The target was the copper chaperone PCu(A)C from Streptomyces goshikiensis, or possibly one domain of it. Its site was a patch of β-strands bordered by loops that carried exposed aromatic side chains. All the structures and binding effects described here were predicted by computation, not measured.

Target sequence: MTQRPQSPAPAAGDVARWAPPPALAGWTVSGAAGSPPRIAAGNGRVFLPYGNSRDTAAFFEVTNIGGGEDRLTKVTSPSDSVGRTMLSRHESSGRGADTMRMTESVRVPAGATLAMSPFDVSVMTRMNSRWRAGEVVPFVLHFRHSAPVEVLAVVVRPGS

Starting sequence of the 74-residue minibinder: MKKKFSATSEKGGNFEFEDAEELFSFAAIRGLITEEELKELKEKSKNGDVDIVKTVKVEDLDGEKYKVEITIIN

The predicted pose of the binder on its target:
């Protein structure tokens, strides 16, 4: 008579492509009902500004594979080539026209992915010193309940 | 008769602008059009008598392509 131990079922939401940081210290601290937020981010790109313009936008994918809601509150960069950043988001006007407005934060619900796009969420920013297409520019995403996450953005040409 | 300046995404979102410069700034800053397309749109908009409808293909972060329609109604 032989019994095989049952393999544990994979947890829901275990399909994320990212390898999150080691979970050793930060996730057991709260002890709250439900698991804390657990942020992974990637797929960054930032558009090369036209001609003499310095204004542009960056876009990232942000996944919360944890059990608690978080909020993206600020984006910074360690590179001197990146100027001030601001978050903007889609807002419905109620008369069939929508607007993009600056916002202090953007929700990242438990188990959700925020895939930034020009018509939803954008990181408005500017180029302080010349970039080249294909260059990699570091950004840091700041969260209300999680440690900051560094994400690389590739400089891309508009319309590509 | 009112002029209309809009950008409409097939993924949702219909944005209206007060003038062509706001529309072009929106499209350029968010990487929706090339520099050559921007020059073309600016030149066509100077003629004032012709409605302009331009469709561009955009790729999102997941690699999905979608269409954006840029519209100027004179």
């Amino acid at each position: 008579m032989t019994q095989r131990p049952q393999s544990p079922a994979p947890a829901a939401g275990d399909v994320a492509r990212w390898a999150p940081p080691p979970a050793l210290a930060g996730w057991t601290v709260s002890g709250a009902a439900g698991s804390p937020p657990r942020i992974a981010a990637g797929n960054g790109r930032v558009f090369l500004p036209y001609g003499n313009s310095r204004d542009t936008a960056a876009f990232f994918e942000v996944t919360n594979i944890g059990g608690g809601e978080d909020r993206l509150t600020k984006v910074t960069s360690p590179s001197d080539s990146v100027g001030r950043t601001m978050l903007s988001r889609h807002e419905s006007s109620g008369r069939g026209a929508d607007t993009m407005r600056m916002t202090e934060s953007v929700r990242v619900p438990a188990g959700a992915t925020l895939a930034m796009s020009p018509f939803d969420v954008s990181v408005m920013t500017r180029m302080n010193s010349r970039w080249r297409a294909g260059e990699v520019v570091p950004f840091v995403l700041h969260f209300r309940h999680s440690a900051p996450v560094e994400v690389l953005a590739v400089v891309v040409r508009p319309g590509s | 008769m009112k002029k209309k300046f809009s950008a409409t995404s097939e993924k949702g979102g219909n944005f209206e602008f007060e003038d062509a410069e706001e529309l072009f700034s929106f499209a350029a800053i968010r990487g929706l059009i090339t520099e050559e397309e921007l020059k073309e749109l600016k030149e066509k908009s100077k003629n004032g008598d012709v409605d302009i409808v331009k469709t561009v293909k955009v790729e999102d972060l997941d690699g999905e392509k979608y269409k954006v329609e840029i519209t100027i109604i004179n």

In the starting model, the binder's first helix and the loop after it lay across the site, reaching target Y50, A57, P118 and G159. The binder's second strand made a backbone pairing through N14 with target D98, while binder L61 rested among target residues including R45, F59 and F60. Binder S9, F15, F26, L32 and V68 gathered around target F119. Each candidate was made by substitution in the working design, meaning the best binder so far, and was compared with it.

In the first candidate, D60->T kept predicted binding steady. Binder D60, in the third strand, had only grazed target R45, and threonine made no lasting target contact, while binder L61 lost its contact with target A115. The aspartate apparently contributed little despite the nearby positive charge. The substitution was not kept.

On a quick pass, A28->L seemed to hurt predicted binding. Binder A28, in the first helix, had sat against target Y50, but with leucine the binder could not be placed reliably. A plausible reading was that the space beside the ring suited a methyl group and could not take a larger side chain. Alanine stayed.

The R30->V substitution reduced predicted affinity for the target. Binder R30 had reached from the first helix to target P118 and M124, whereas the valine candidate had no dependable bound arrangement.

Those first candidates deserve a closer structural look, beginning with position 60, where threonine removed a negative charge.

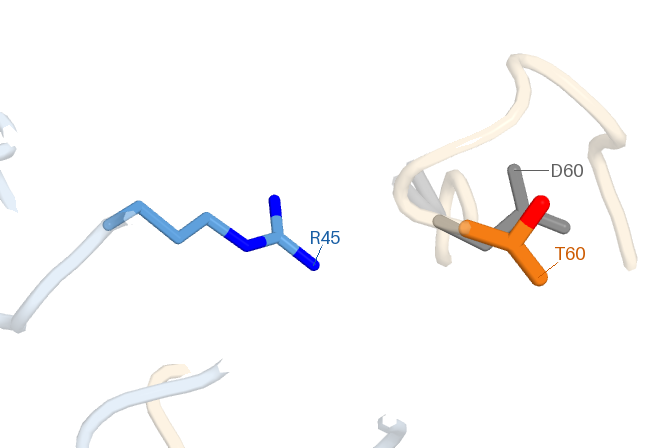
Binder D60->T is shown with target R45, with the old side chain gray, the new one orange and target residues blue. Dashes in these pictures mark polar contacts in a single prediction; the description keeps to bonds found in a majority of the models.

At position 28, leucine added a branched hydrocarbon group to the side chain.

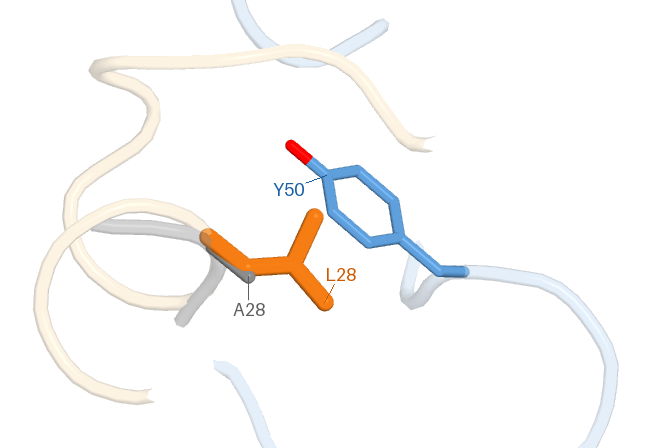
Binder A28->L is overlaid on the earlier pose beside target Y50.

At position 30, arginine offered a long hydrocarbon stem for packing. Valine is short and less suited to helices, so lost reach or a less stable helix may have been responsible. Arginine was retained.

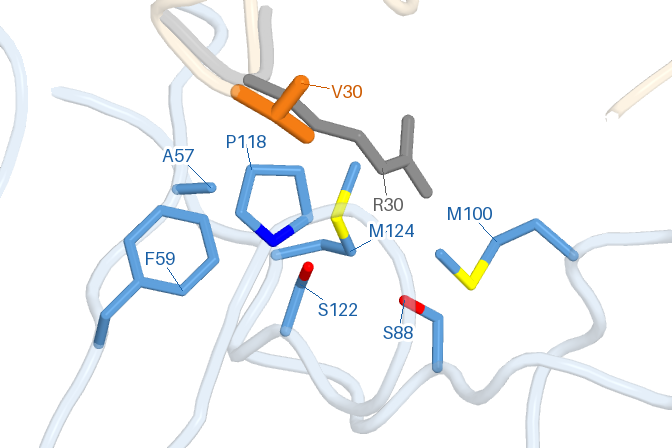
Binder R30->V is shown among target residues including F59, P118 and M124.

A change was then made in the loop after the binder's first helix, I33->R, and the outcome for modelled binding was a decline. The backbone of I33 had hydrogen-bonded to target Y50, but the candidate's placement was uncertain. Arginine has the same backbone groups, so the isoleucine side chain may have mattered for holding the loop in shape. The candidate was dropped.

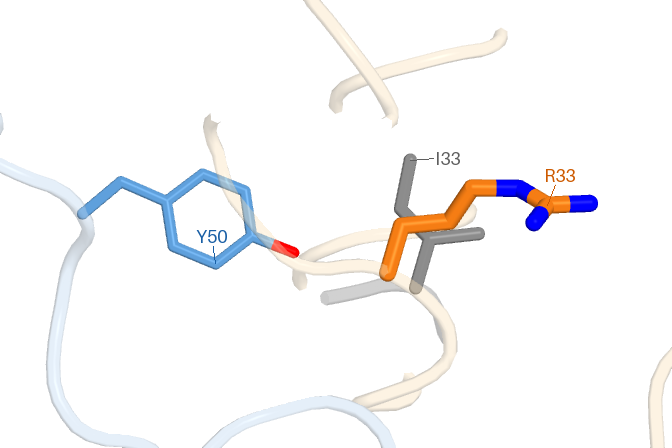
Binder I33->R is overlaid on the earlier pose near target Y50.

Computationally, the binder carrying E59->F bound comparably to the working design. Binder E59, in the third strand, had made a backbone hydrogen bond to target R45, while phenylalanine only brushed target S160. Elsewhere, binder T34 and E35 gained backbone hydrogen bonds to target Y50, and binder L61 lost target A115. The gains and losses may have cancelled, and the working design stood.

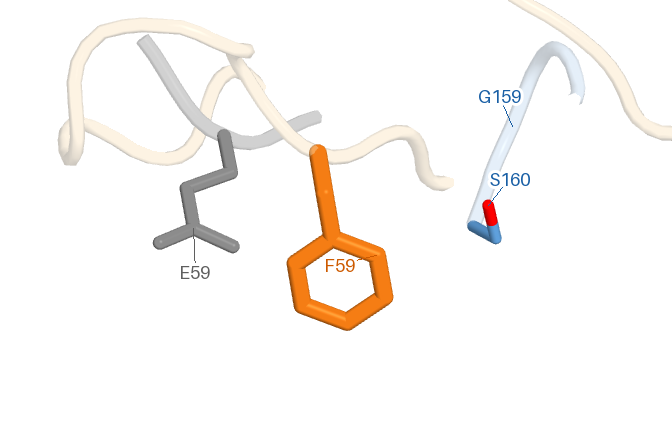
Binder E59->F is shown with target G159 and S160.

It was through L32->V that the binder was next modified, and its expected affinity fell. Binder L32, in the loop after the first helix, had packed against target P118 and F119, and valine gave no trustworthy complex. Valine is also hydrophobic but shorter, which suggested that reach mattered as well as nonpolar character. Leucine remained.

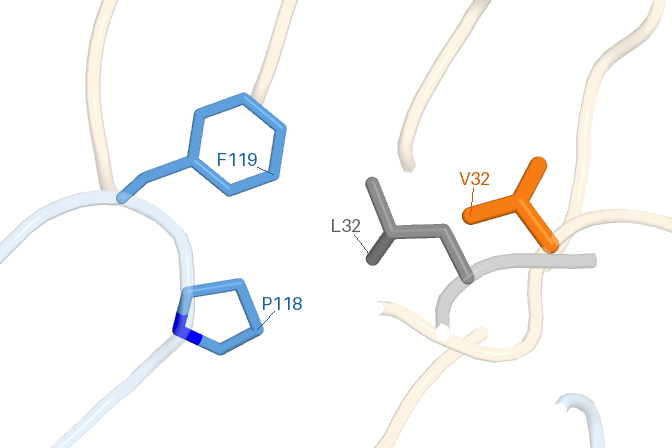
Binder L32->V is overlaid on the earlier pose beside target P118 and F119.

In the same loop, I33->E lowered predicted binding. The isoleucine backbone had bonded to target Y50, but the glutamate candidate was too uncertainly placed for its contacts to be read. Since both charges had now fared worse here, losing the hydrophobic side chain seemed a likelier cause than the sign of the charge. Isoleucine was kept.

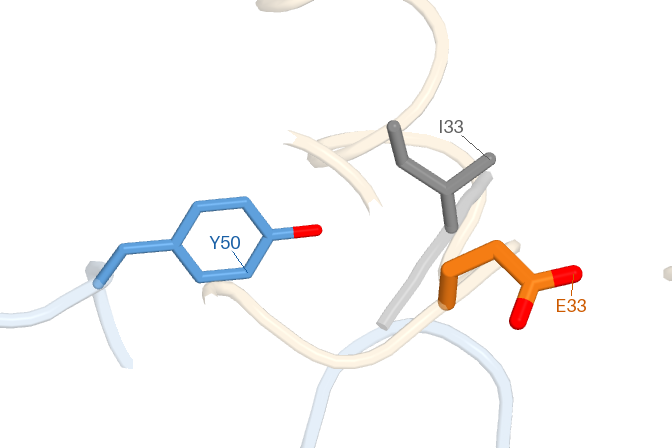
Binder I33->E is overlaid on the earlier pose near target Y50.

At first look, I29->K together with G31->D seemed to hurt modelled binding, and no reliable complex emerged. Binder I29, in the first helix, had touched target D55 and T56 and bonded backbone to backbone with target A57. Binder G31, just past the helix, had bonded likewise with target G159. Lysine may have packed poorly, or aspartate may have resisted a turn that glycine makes easily, but the effects could not be separated. Neither substitution went forward.

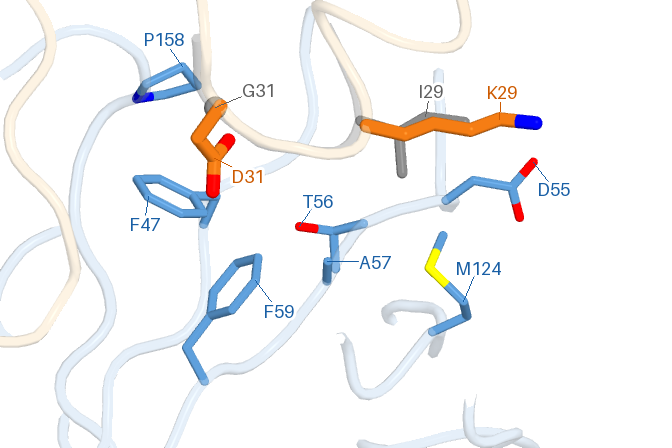
Binder I29->K and G31->D are overlaid on the earlier pose near target residues including D55, T56, A57 and P158.

The paired substitutions E59->K and D60->L enhanced predicted affinity. In the binder's third strand, position 59 traded its backbone hydrogen bond to target R45 for a glancing contact, and position 60 went from grazing target R45 to grazing target S117. Binder D62 also no longer sat near the like-charged target E61. Relief of repulsion was a reasonable inference, although removing either acid alone with a different replacement had been neutral. The pair entered the working design, and neither could be credited separately.

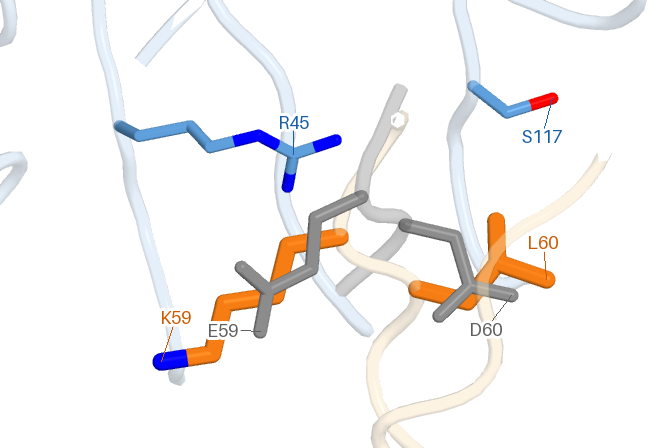
Binder E59->K and D60->L are shown with target R45 and S117.

The next change was T34->S, in the loop between the binder's helices, and the computed outcome was an improvement. Threonine had rested against target G159, whereas serine only skimmed target Y50, P158 and G159. Binder R30 meanwhile gained packing against target F59. Removing a methyl group while keeping the hydroxyl may have let this region settle more comfortably. Serine was carried forward.

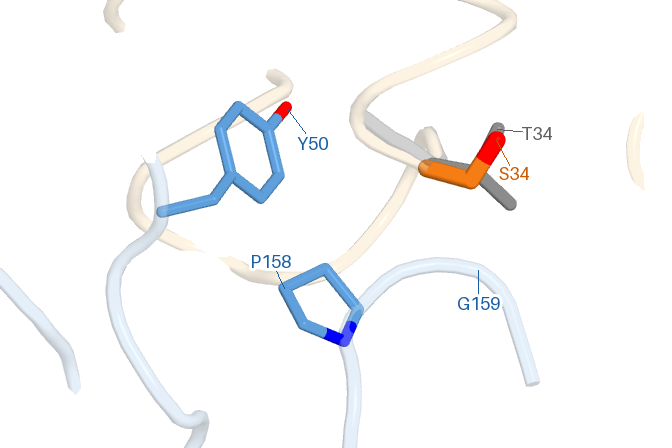
Binder T34->S is shown with target Y50, P158 and G159.

In the computation, the binder carrying K42->M bound far less favorably than the working design. Binder K42, in the second helix, had no persistent target contact, yet methionine left the complex poorly defined. The contacts did not explain this, though the lysine may have supported the binder's own fold. It stayed in place.

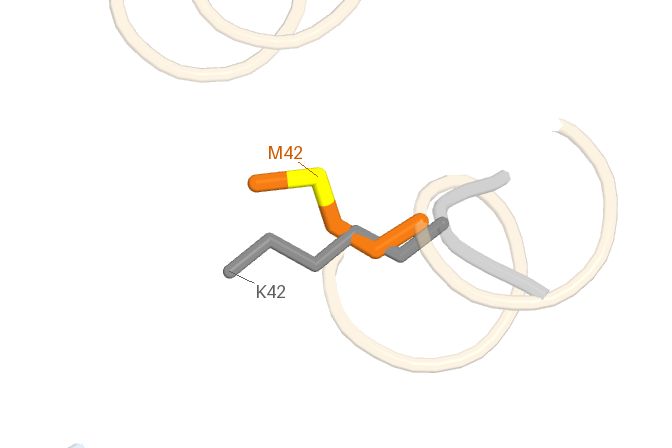
Binder K42->M is overlaid on the earlier pose, with no target residue close enough to draw.

With E35->P, at the start of the binder's second helix, predicted affinity fell. Both glutamate and proline lay against target Y50, so the contacts offered no clear cause. Proline restricts the backbone and lacks an amide hydrogen, either of which might have unsettled this junction. The candidate was set aside.

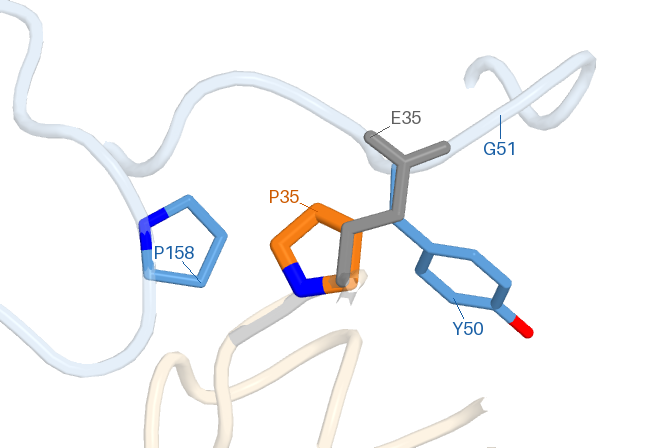
Binder E35->P is shown with target Y50, G51 and P158.

In the binder's first helix, S25->K raised predicted binding. Neither residue made a sustained target contact, and the only change elsewhere was that binder L61 stopped packing against target E61. That did not account for the gain, although lysine's greater preference for helices or its added charge might have helped. K25 joined the working design.

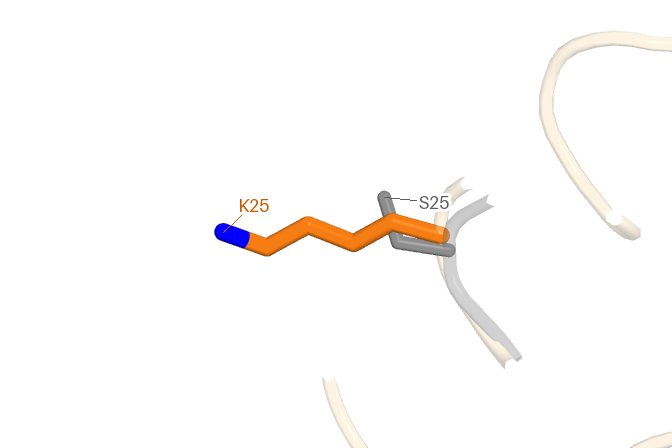
Binder S25->K is shown, with no target residue close enough to draw.

A quick pass on Y66->M, in the binder's fourth strand, suggested that it helped modelled binding. Tyrosine had by then been lying against target F119, and methionine did the same. Binder K59 and L61 gained backbone hydrogen bonds to target R45 and N43, respectively, and L61 regained target E61, while binder R30 lost target F59. Flexible methionine may have fitted around the ring in a way that let the neighboring loop seat better. It was adopted.

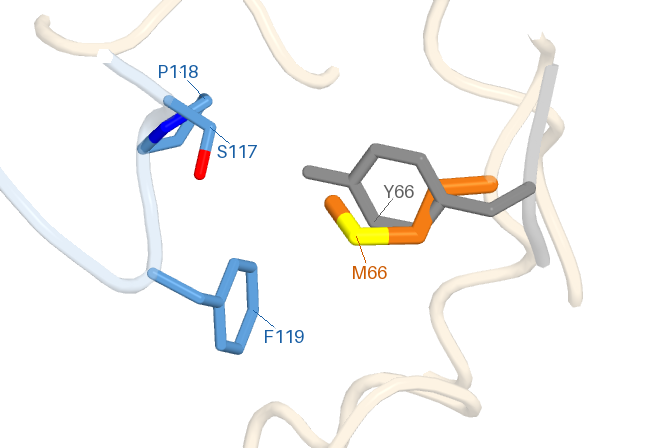
Binder Y66->M is shown with target S117, P118 and F119.

The S9->N substitution, in the binder's first strand, sharply reduced predicted affinity. Serine and asparagine both touched target F119, so the contacts alone did not explain the drop. The larger polar amide may have been hard to accommodate beside the ring. Serine was retained.

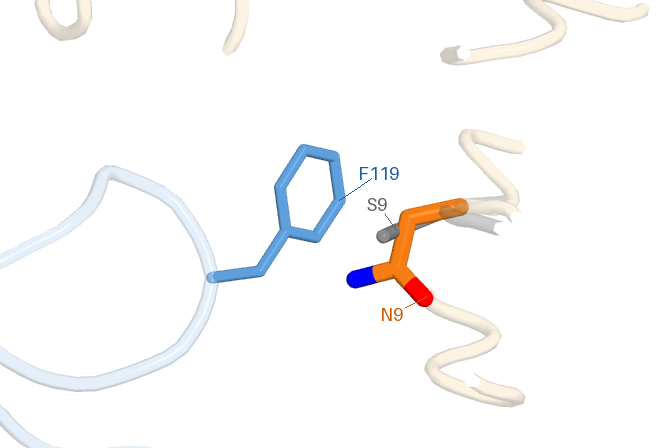
Binder S9->N is shown with target F119.

The binder was changed by G13->Q and L38->F together, and the predicted outcome was a steep decline. Binder G13, in the second strand, had lightly touched target H90, D98 and F119. Glutamine packed against target F119 and hydrogen-bonded to its backbone and to target D120, and binder F26 gained target M100. In the second helix, phenylalanine kept leucine's contact with target Y50, but binder I33 lost its hydrogen bond to that tyrosine and binder E35 lost its packing there. Disruption around the tyrosine may have outweighed the new contacts, though neither substitution could be blamed alone. Both were discarded.

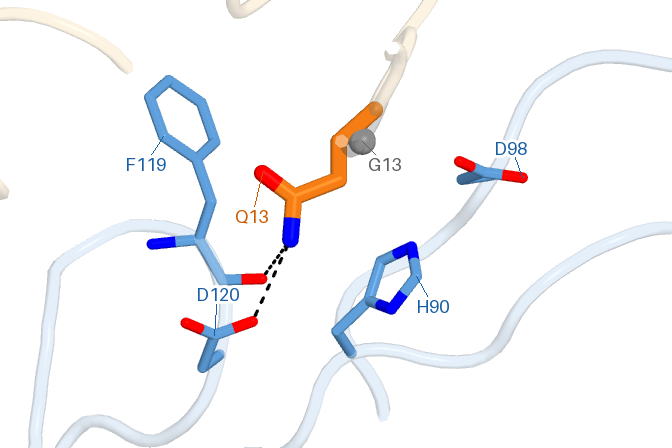
Binder G13->Q is shown with target H90, D98, F119 and D120.

The best design overall carried S25->K, T34->S, E59->K, D60->L and Y66->M. It was predicted to bind far better than the starting design, and its interface was modelled with confidence.

Final sequence: MKKKFSATSEKGGNFEFEDAEELFKFAAIRGLISEEELKELKEKSKNGDVDIVKTVKVKLLDGEKMKVEITIIN

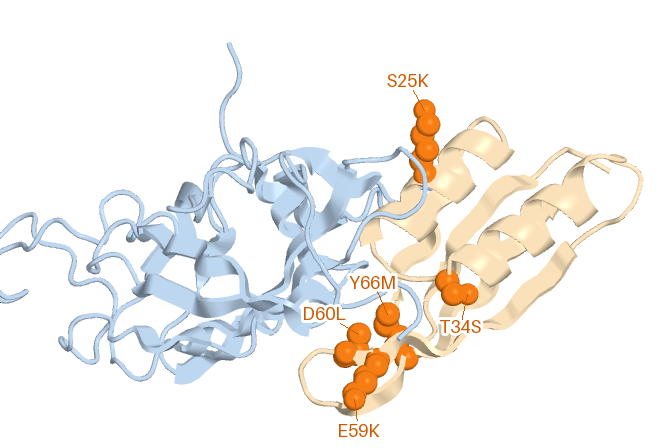
The whole final complex is shown with the target pale blue, the binder pale orange and the side chains that differ from the start as orange spheres.

The predictions favored a binder that enclosed target F119 with small residues at 7 and 9 and hydrophobic ones at 15, 26, 32, 66 and 68, preferring leucine to valine at 32 and methionine to tyrosine at 66. Around target Y50, they favored a small binder A28 and a hydrophobic I33, with E35 and L38 alongside and serine at 34. The long binder R30 reached target P118 and M124, while binder N14, I29 and G31 supplied backbone pairing. Near target R45, binder L61 carried the packing, and the models preferred K59 with L60 to the acidic pair. Away from the interface, they favored lysine at binder positions 25 and 42. They disfavored the larger side chains tried at 9 and 28, valine at 30 or 32, either charge at 33 and proline at 35, as well as both paired substitutions that replaced a glycine, even the one that added hydrogen bonds.